# Substitutions in an antibody Fv against a DUF1491 protein

The target is a DUF1491 domain-containing protein from Alphaproteobacteria.

Target sequence: MQPRLKAGLWVRGQIAICQSNLITAMVAHKGNEDAGAVLLKLNRFEGGCFVYSRVTTFDGDLGWMLVAGGPDGDRETEFACDEYWRKQVGFDPDVWVLEIEDHKAQYELDAPIVDF

Its binding site spans strands, helices and loops, mixing hydrophobic side chains with several aspartates. The binder is an antibody Fv, made of heavy (VH) and light (VL) variable domains.

Starting design: VH: QVQLVQSGAEVKKPGSSVKVSCKASGGTYNNYLVSWVRQAPGQGLEYLGWILSRNDRTKYNEKFKGRVTITADKSTSTAYMELSSLRSEDTAVYYCARFPAEDRGGYTPREYWGQGTMVTVSS VL: DVVMTQSPLSLPVTLGQPASISCRSSQSLVDSNGNTKLFWFQQRPGQSPRRLIYKVSTLDSGVPDRFSGSGSGTDFTLKISRVEAEDVGVYYCMQNLDGTGTFGQGTKLEIK

Modelled complex:
Amino acid sequence: MQPRLKAGLWVRGQIAICQSNLITAMVAHKGNEDAGAVLLKLNRFEGGCFVYSRVTTFDGDLGWMLVAGGPDGDRETEFACDEYWRKQVGFDPDVWVLEIEDHKAQYELDAPIVDF
Amino acid sequence: QVQLVQSGAEVKKPGSSVKVSCKASGGTYNNYLVSWVRQAPGQGLEYLGWILSRNDRTKYNEKFKGRVTITADKSTSTAYMELSSLRSEDTAVYYCARFPAEDRGGYTPREYWGQGTMVTVSS
Amino acid sequence: DVVMTQSPLSLPVTLGQPASISCRSSQSLVDSNGNTKLFWFQQRPGQSPRRLIYKVSTLDSGVPDRFSGSGSGTDFTLKISRVEAEDVGVYYCMQNLDGTGTFGQGTKLEIK
């Protein structure tokens, strides 16, 4: 069995990592501490804006799936990201939304990006 | 607890189409992988394809590509599998299965299976 | 195409005794990330299938620890350390290198 961090602990850990690397991170929506789903908004400004959903693959491995946004650094792309996660919070208020402002493209996802 | 309820048995003529539904009840997940698997009488399991509910991405077994269409309606938590140009060898029990695609940290979600739908293709 | 071959196809076992099912693939099931895409499923009589094992040896949630999987490359084994009455059914190995799996023929486990 692959070990699983509780959602709140994972989010706080990412914020600490971001702080130590001078990357702005904030909780846009607080979810369930133990078993909340996780959405990560990664804003790279001119490099685009992305929303990733944390997923478990069919093989039982952690991964990140792109669910909104793209590499265009315009307002429409960030707006689409914000519209997406706000809608998801409406469906599932237990979801965490972590927002990362990554001006220098330094933030690394802690699991592979997956394309089911 | 999640339950998957499939539509009832169908008797079809060769050359027609069938659309089997798979409705989920219970649970709090809004991102899941729905797989479709069939089993001809006295035979083993055969994979048809899947849909990821969050973005409607699909993947089909090459054997069935062109004849199978898998869709999902998130508002009703229902997935569908449509098989066209039916032949007698398509007579089988068709199962849906839902696998968690959403990681919820600290929680290990499980798979769920529908009860199966018998599709009989005969003249 | 990957061919999955199981043996035996029929496995009568005395209650409380061990059982062993072999599965062989026509090619390596290791993907580009180093994961081995080998799964085991159980289908009890009159019931829907159930995943037992993924990644060769990792038990799915709620699967009793009397079940174990092993193997590497192209040769894999499912073992039941002490067969119970509820273990009657058909066992399938499955590969999933390409995302739409291929099952073996199945092994029917019966109590003598």
């Amino acid at each position: 069995m692959q070990p699983r961090l509780k959602a709140g602990l994972w989010v706080r850990g990412q914020i600490a990592i971001c702080q130590s690397n001078l990357i702005t991170a904030m909780v846009a929506h607080k979810g369930n501490e133990d078993a909340g789903a996780v959405l990560l908004k990664l804003n790279r400004f001119e490099g685009g804006c992305f929303v990733y959903s944390r997923v478990t693959t069919f093989d039982g491995d952690l991964g990140w799936m792109l669910v909104a946004g793209g590499p265009d650094g315009d307002r429409e792309t960030e707006f689409a990201c914000d519209e997406y996660w706000r809608k998801q919070v409406g469906f599932d208020p237990d979801v965490w939304v972590l927002e990362i402002e990554d001006h220098k493209a330094q933030y690394e996802l802690d699991a592979p990006i997956v394309d089911f | 607890q999640v339950q998957l309820v499939q539509s009832g048995a169908e008797v079809k003529k060769p050359g027609s189409s069938v659309k089997v539904s798979c409705k989920a009840s219970g649970g709090t997940y809004n991102n899941y992988l729905v797989s479709w698997v069939r089993q001809a009488p006295g035979q083993g399991l055969e994979y048809l394809g899947w849909i990821l509910s969050r973005n409607d991405r699909t993947k089909y077994n090459e054997k069935f590509k062109g004849r199978v269409t898998i869709t999902a309606d998130k508002s009703t938590s229902t997935a569908y599998m449509e098989l066209s140009s039916l032949r007698s060898e398509d007579t089988a029990v068709y199962y849906c299965a839902r696998f968690p695609a959403e990681d919820r940290g600290g929680y290990t979600p499980r798979e769920y299976w529908g009860q199966g739908t018998m599709v009989t293709v005969s003249s | 195409d990957v061919v999955m071959t199981q043996s035996p196809l029929s496995l009568p076992v005395t209650l409380g005794q061990p059982a062993s099912i072999s599965c062989r693939s026509s090619q390596s099931l290791v993907d580009s990330n180093g994961n081995t895409k080998l799964f085991w499923f159980q289908q009890r009589p009159g019931q829907s299938p159930r995943r037992l094992i993924y990644k060769v040896s990792t038990l799915d949630s709620g699967v009793p620890d009397r079940f174990s999987g092993s193997g590497s490359g192209t040769d894999f084994t499912l073992k039941i350390s002490r067969v119970e009455a509820e273990d009657v059914g058909v066992y399938y190995c499955m590969q999933n290198l390409d995302g739409t799996g291929t099952f073996g023929q199945g092994t029917k486990l019966e109590i003598k």

Numbering is sequential along each chain. Binder residues carry VH or VL, and residues without a chain label belong to the target. All structures and effects on binding here come from computational prediction, with nothing measured at the bench.

At the start, CDR-H3 pairs with the target strand at R54 and T56, CDR-H2 covers M65 and F116, and VL meets the loop around F58 and D59. Each variant is built on, and compared with, the best design so far, called the working design.

## VH G105F and VH Y107V

In the variant with VH G105F and VH Y107V, predicted recognition of the target is better. Both original CDR-H3 residues only graze the surface. VH F105 packs against L5, K6, A7, W10, V38 and R54, and makes a backbone hydrogen bond with G36, while the backbone of VH V107 bonds to R4.

The ring plausibly fills a largely hydrophobic space that glycine leaves empty, although this variant cannot divide the credit between the substitutions. Both enter the working design.

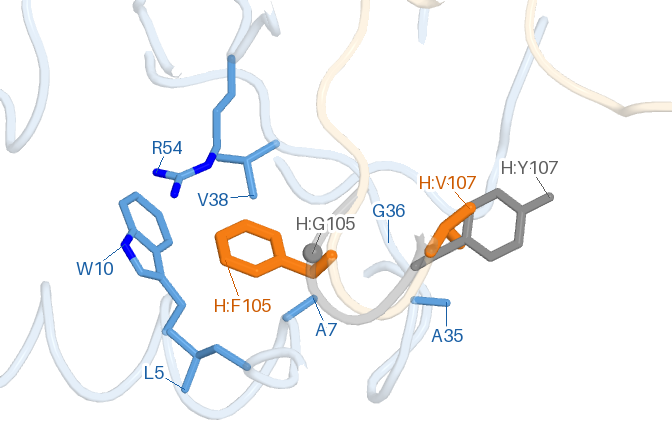
VH G105F and VH Y107V, with old side chains in gray, new ones in orange, and target residues including L5, W10, V38 and R54 in blue. Dashes in these pictures mark polar contacts in a single prediction; the discussion ignores those that don't recur across predictions.

## VH L52Q

The VH L52Q variant, set against the working design, is predicted to be a weaker binder. At this CDR-H2 position, leucine and glutamine both lie against M65 and F116. Since the partners are unchanged, the likely cost is chemical: a polar amide gives up water to sit against nonpolar groups that offer little in return. Leucine stays.

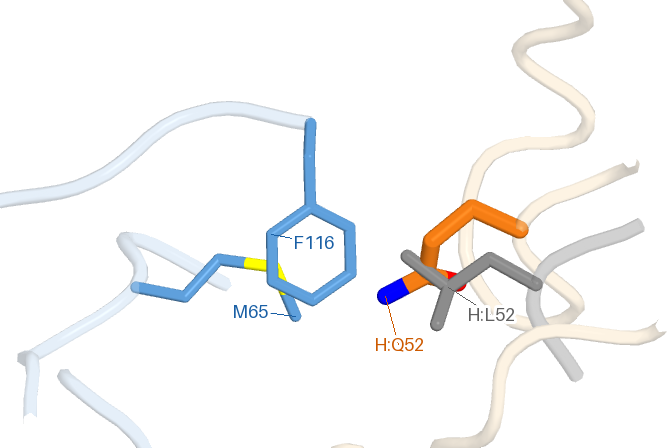
VH L52Q beside target M65 and F116.

## VH E102D

Following VH E102D, the Fv is expected to bind about as tightly as the working design. Either acid at this CDR-H3 position touches A37 and sits near the negatively charged D92, so shortening the side chain apparently leaves any repulsion in place. Neighbouring VH R104 loses its hydrogen bond to the A35 backbone without evident cost. Glutamate is retained.

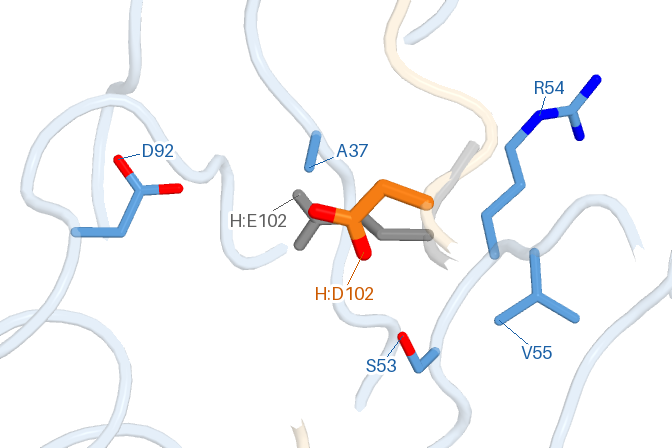
VH E102D with target A37, S53, R54, V55 and D92.

## VH W50L

In the VH W50L variant, modelled recognition is intact. The CDR-H2 tryptophan rests on F116, which the smaller leucine scarcely reaches. VH A101 also loses touch with F116, but VH R57 and VH K59 now pack against it and may compensate. The substitution is not carried forward.

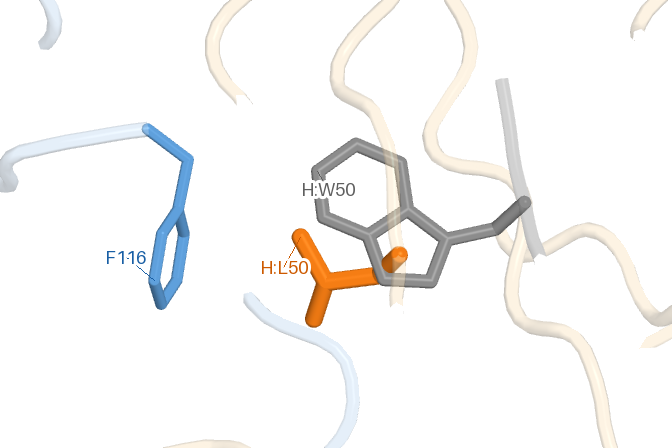
VH W50L next to target F116.

## VH A101Q

The VH A101Q variant is computed to be about equivalent to the working design. In CDR-H3, alanine makes a backbone hydrogen bond with T56 and packs against F116, whereas glutamine only brushes V55, M65 and F116.

The surrounding contacts shift too: VH L52 leaves M65, while VH F99 gains T57 and VH P109 gains T56. Such gains may offset the losses. Alanine stays.

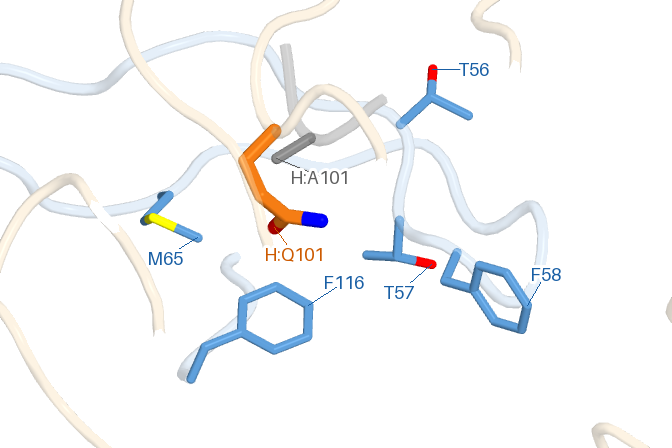
VH A101Q among target T56, T57, F58, M65 and F116.

## VH F105L

Following VH F105L, predicted binding is about as tight as before. Leucine gives up the ring's contacts with L5 and K6 but keeps A7, W10, V38 and R54, along with the backbone bond to G36. This suggests that a hydrophobic side chain can serve here without being aromatic. The working design keeps phenylalanine.

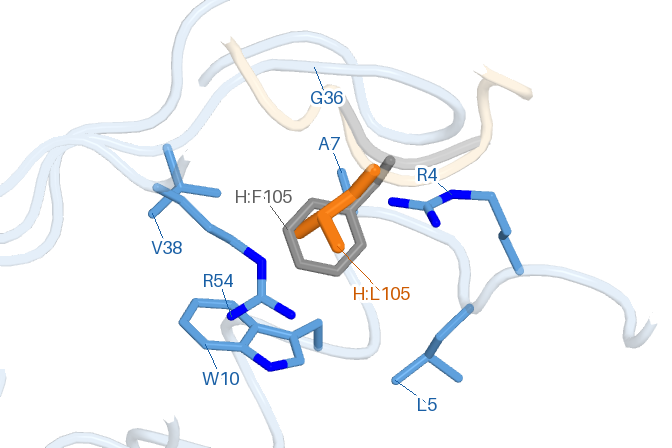
VH F105L with target L5, A7, W10, G36, V38 and R54.

## VH A101L and VH F105I

In the variant combining VH A101L and VH F105I, predicted recognition is poorer. VH L101 packs against V55, M65 and F116 but lacks alanine's backbone bond to T56. VH I105 keeps L5, W10 and R54 while losing K6, A7, V38 and the bond to G36.

Isoleucine branches close to the backbone and may fit this space less well than leucine or phenylalanine. Either substitution could be responsible, however, and neither is kept.

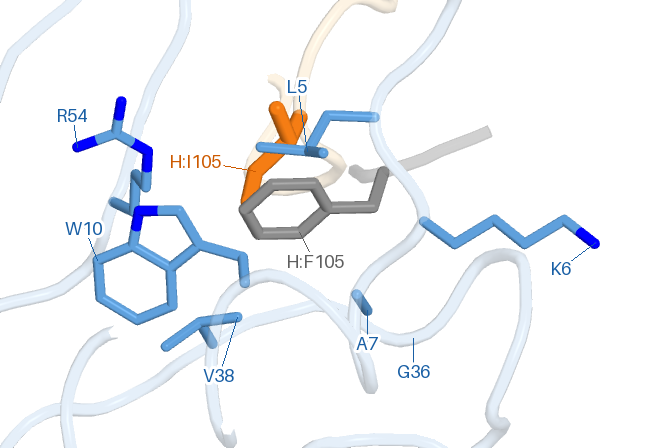
VH F105I with target L5, K6, A7, W10, G36, V38 and R54.

## VH Y29S

The VH Y29S variant, set against the working design, is predicted to be a stronger binder. Neither tyrosine nor serine at this CDR-H1 position makes lasting contact with the target. Elsewhere some contacts disappear, including VH L33 with F116 and the backbone bond between VH A101 and T56.

The contacts do not explain the gain, and an effect on loop shape is only a possibility. VH Y29S joins the working design.

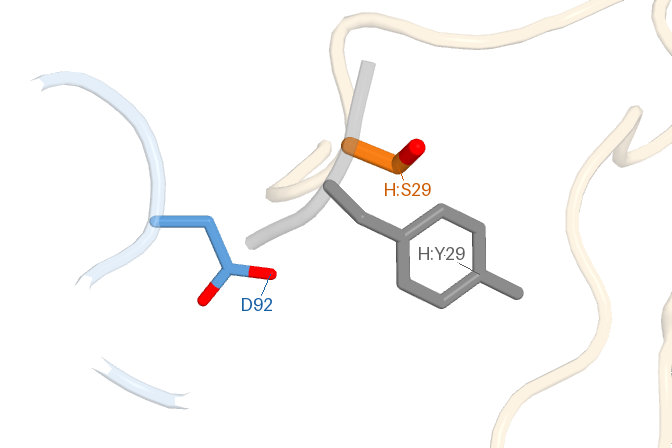
VH Y29S shown with target D92.

## VH A101D and VL N96R

Following VH A101D and VL N96R, the Fv is expected to bind about as tightly as the working design. VH D101 trades packing against F116 for the backbone bond with T56. In CDR-L3, VL R96 replaces asparagine's hydrogen bond to D59 with a salt bridge and lies against F58, which VL F39 no longer contacts.

Arginine looks suited to this acidic loop, but the substitutions may each be neutral or may cancel. Neither is adopted.

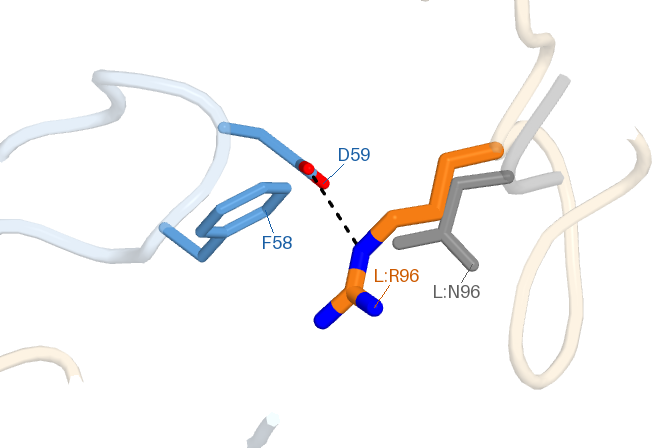
VL N96R beside target F58 and D59.

## VH L33F

In the VH L33F variant, computed recognition is essentially unchanged. The CDR-H1 leucine only skims F58, while phenylalanine packs against T57, F58 and F116, and the bond between VH A101 and T56 returns. The added contact brings no clear benefit, a reminder that touching more of the target need not improve a design. Leucine remains.

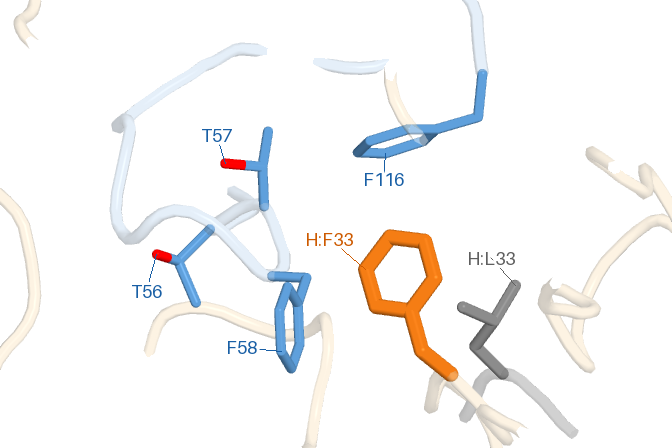
VH L33F with target T56, T57, F58 and F116.

## VH R54L

The VH R54L variant is modelled as a stronger binder than the working design. The CDR-H2 arginine hydrogen-bonds to S53 and Y84 and lies across M65 and V67. Leucine gives up that arrangement and bonds to Y84 through its backbone. Framework residue VH K74 now bonds to Q88 and packs against F91, and VH A101 regains its bond to T56.

Removing a long, charged side chain from a partly hydrophobic patch may let VH settle against the target helix. VH R54L is carried forward.

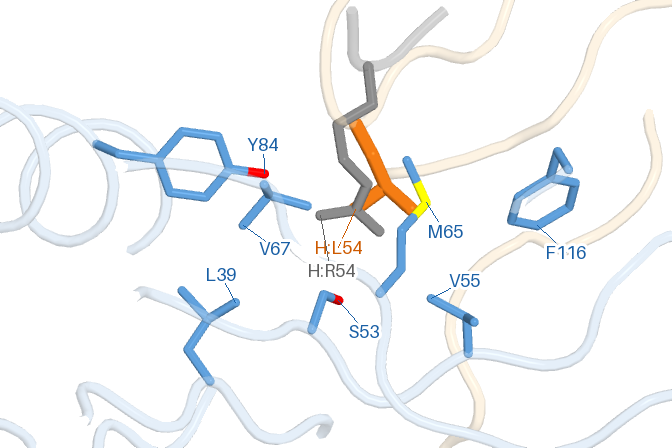
VH R54L with target residues including S53, M65, V67 and Y84.

## VH D103S

Following VH D103S, predicted binding stays about level. The CDR-H3 aspartate forms a salt bridge with target R54, bonds to T56 and touches L62. Serine loses these contacts but hydrogen-bonds to R54, keeps the backbone pairing with it, and still packs against R54 and V55. The backbone pairing may therefore matter more than the charge. Aspartate is retained.

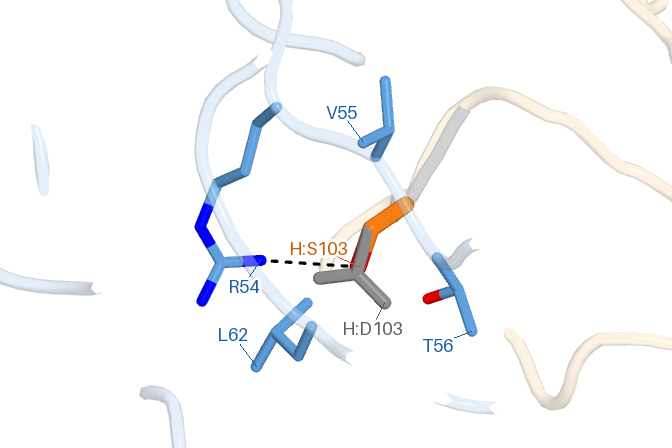
VH D103S with target R54, V55, T56 and L62.

## VH A101M

In the VH A101M variant, predicted recognition is far poorer. Methionine preserves alanine's contacts with T56 and F116 and adds T57. Farther away, VH L54 gains packing against M65 and V67 but loses its bond to Y84, and both VH N31 and VH K74 lose their bonds to Q88.

Size alone is an insufficient explanation, since glutamine is tolerated in an earlier working design. A larger hydrophobic side chain that packs into the interface may instead shift VH away from the helix. Alanine stays.

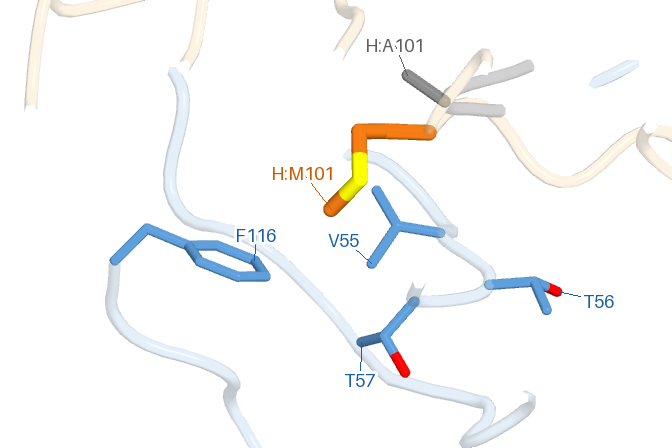
VH A101M with target V55, T56, T57 and F116.

## VH A101I and VL K37R

The variant with VH A101I and VL K37R is predicted to be a far weaker binder than the working design. Isoleucine keeps the contacts with T56 and F116, but the same bonds to Y84 and Q88 vanish. In CDR-L1, lysine forms salt bridges with D59 and D61, whereas arginine retains only D59, and VL D31 comes close to that like-charged residue.

The resemblance to the methionine variant points toward VH I101, though VL R37 may contribute. Neither is kept.

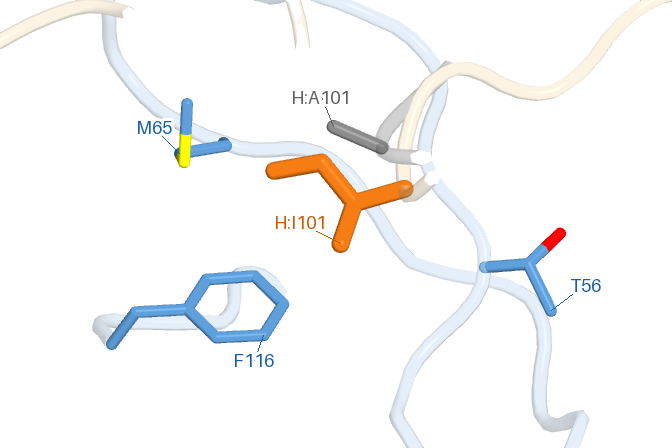
VH A101I with target T56, M65 and F116.

## VH E102F

Following VH E102F, the Fv is expected to bind far less tightly. Phenylalanine removes the negative charge near D92, keeps A37 and adds packing against L39, S53 and V95. Meanwhile VH K74 loses its bond to Q88, and VH A101 leaves F116.

The local contacts look favorable and do not account for so large a drop. The rigid ring may displace CDR-H3 in a way that neither acid does. Glutamate remains.

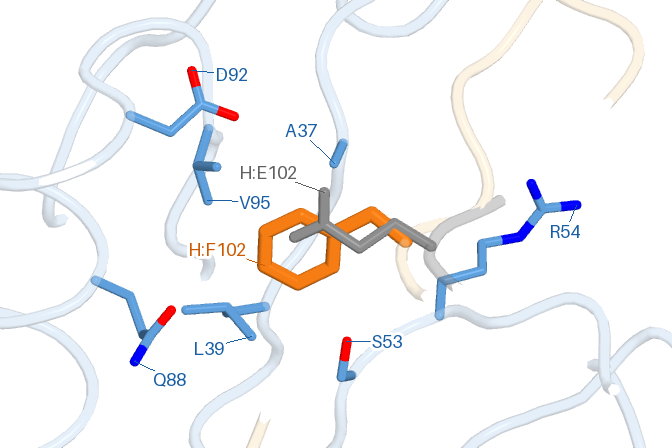
VH E102F with target residues including A37, L39, S53, D92 and V95.

## VL K37H

In the VL K37H variant, modelled recognition is intact. Histidine still packs against D59 and hydrogen-bonds to it, replacing lysine's salt bridges with D59 and D61. Nearby, VH E111 gains contact with F58 as VL M94 loses it. A polar partner for D59 seems sufficient here. The working design keeps lysine.

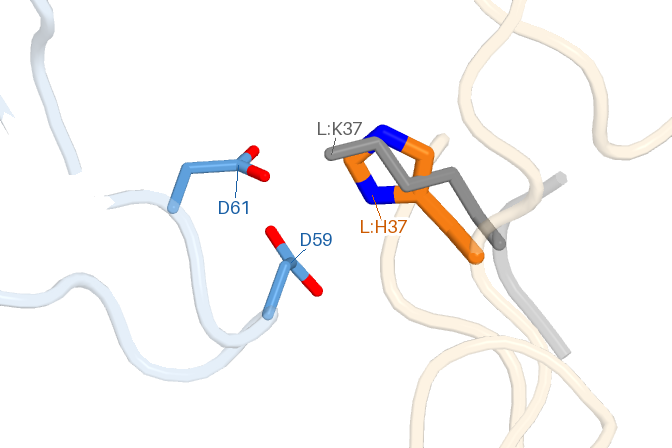
VL K37H beside target D59 and D61.

## The final design

The best design in the series carries VH Y29S, VH R54L, VH G105F and VH Y107V, with VL unchanged. It is predicted to bind far better than the start, and its interface is modelled with confidence.

Final design: VH: QVQLVQSGAEVKKPGSSVKVSCKASGGTSNNYLVSWVRQAPGQGLEYLGWILSLNDRTKYNEKFKGRVTITADKSTSTAYMELSSLRSEDTAVYYCARFPAEDRFGVTPREYWGQGTMVTVSS VL: DVVMTQSPLSLPVTLGQPASISCRSSQSLVDSNGNTKLFWFQQRPGQSPRRLIYKVSTLDSGVPDRFSGSGSGTDFTLKISRVEAEDVGVYYCMQNLDGTGTFGQGTKLEIK

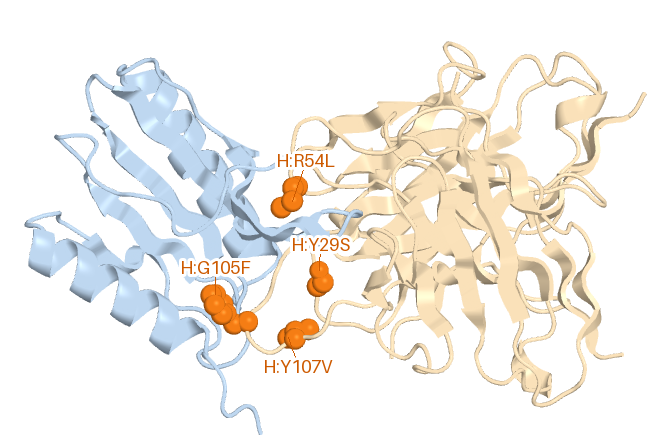
The whole final complex, with the target in pale blue, the binder in pale orange, and side chains that differ from the start as orange spheres.

## What this target wants from a binder

The predictions favor a CDR-H3 that pairs its backbone with the target strand, through VH A101 at T56 and VH D103 at R54, with serine an acceptable replacement for the aspartate. VH R104 supplies a salt bridge to D92. At VH position 105, phenylalanine or leucine suits the surface formed by A7, W10 and V38, though the gain over glycine is seen only alongside VH Y107V.

Around this core, they favor hydrophobic VH L52 against M65 and F116, leucine over arginine at VH position 54, and serine over tyrosine at VH position 29. The best design also holds the target helix through hydrogen bonds to Y84 and Q88. It meets F58 with nonpolar VH F99, VL F39 and VL M94, and the acidic D59 and D61 with basic or polar side chains at VL positions 37, 55 and 96.

The predictions disfavor glutamine at VH position 52 and, more strongly, methionine at VH position 101 and phenylalanine at VH position 102. Leucine and isoleucine at VH position 101 are also suspect, though each appears only with a second substitution. Added hydrophobic bulk is best judged by whether the rest of the interface stays in place.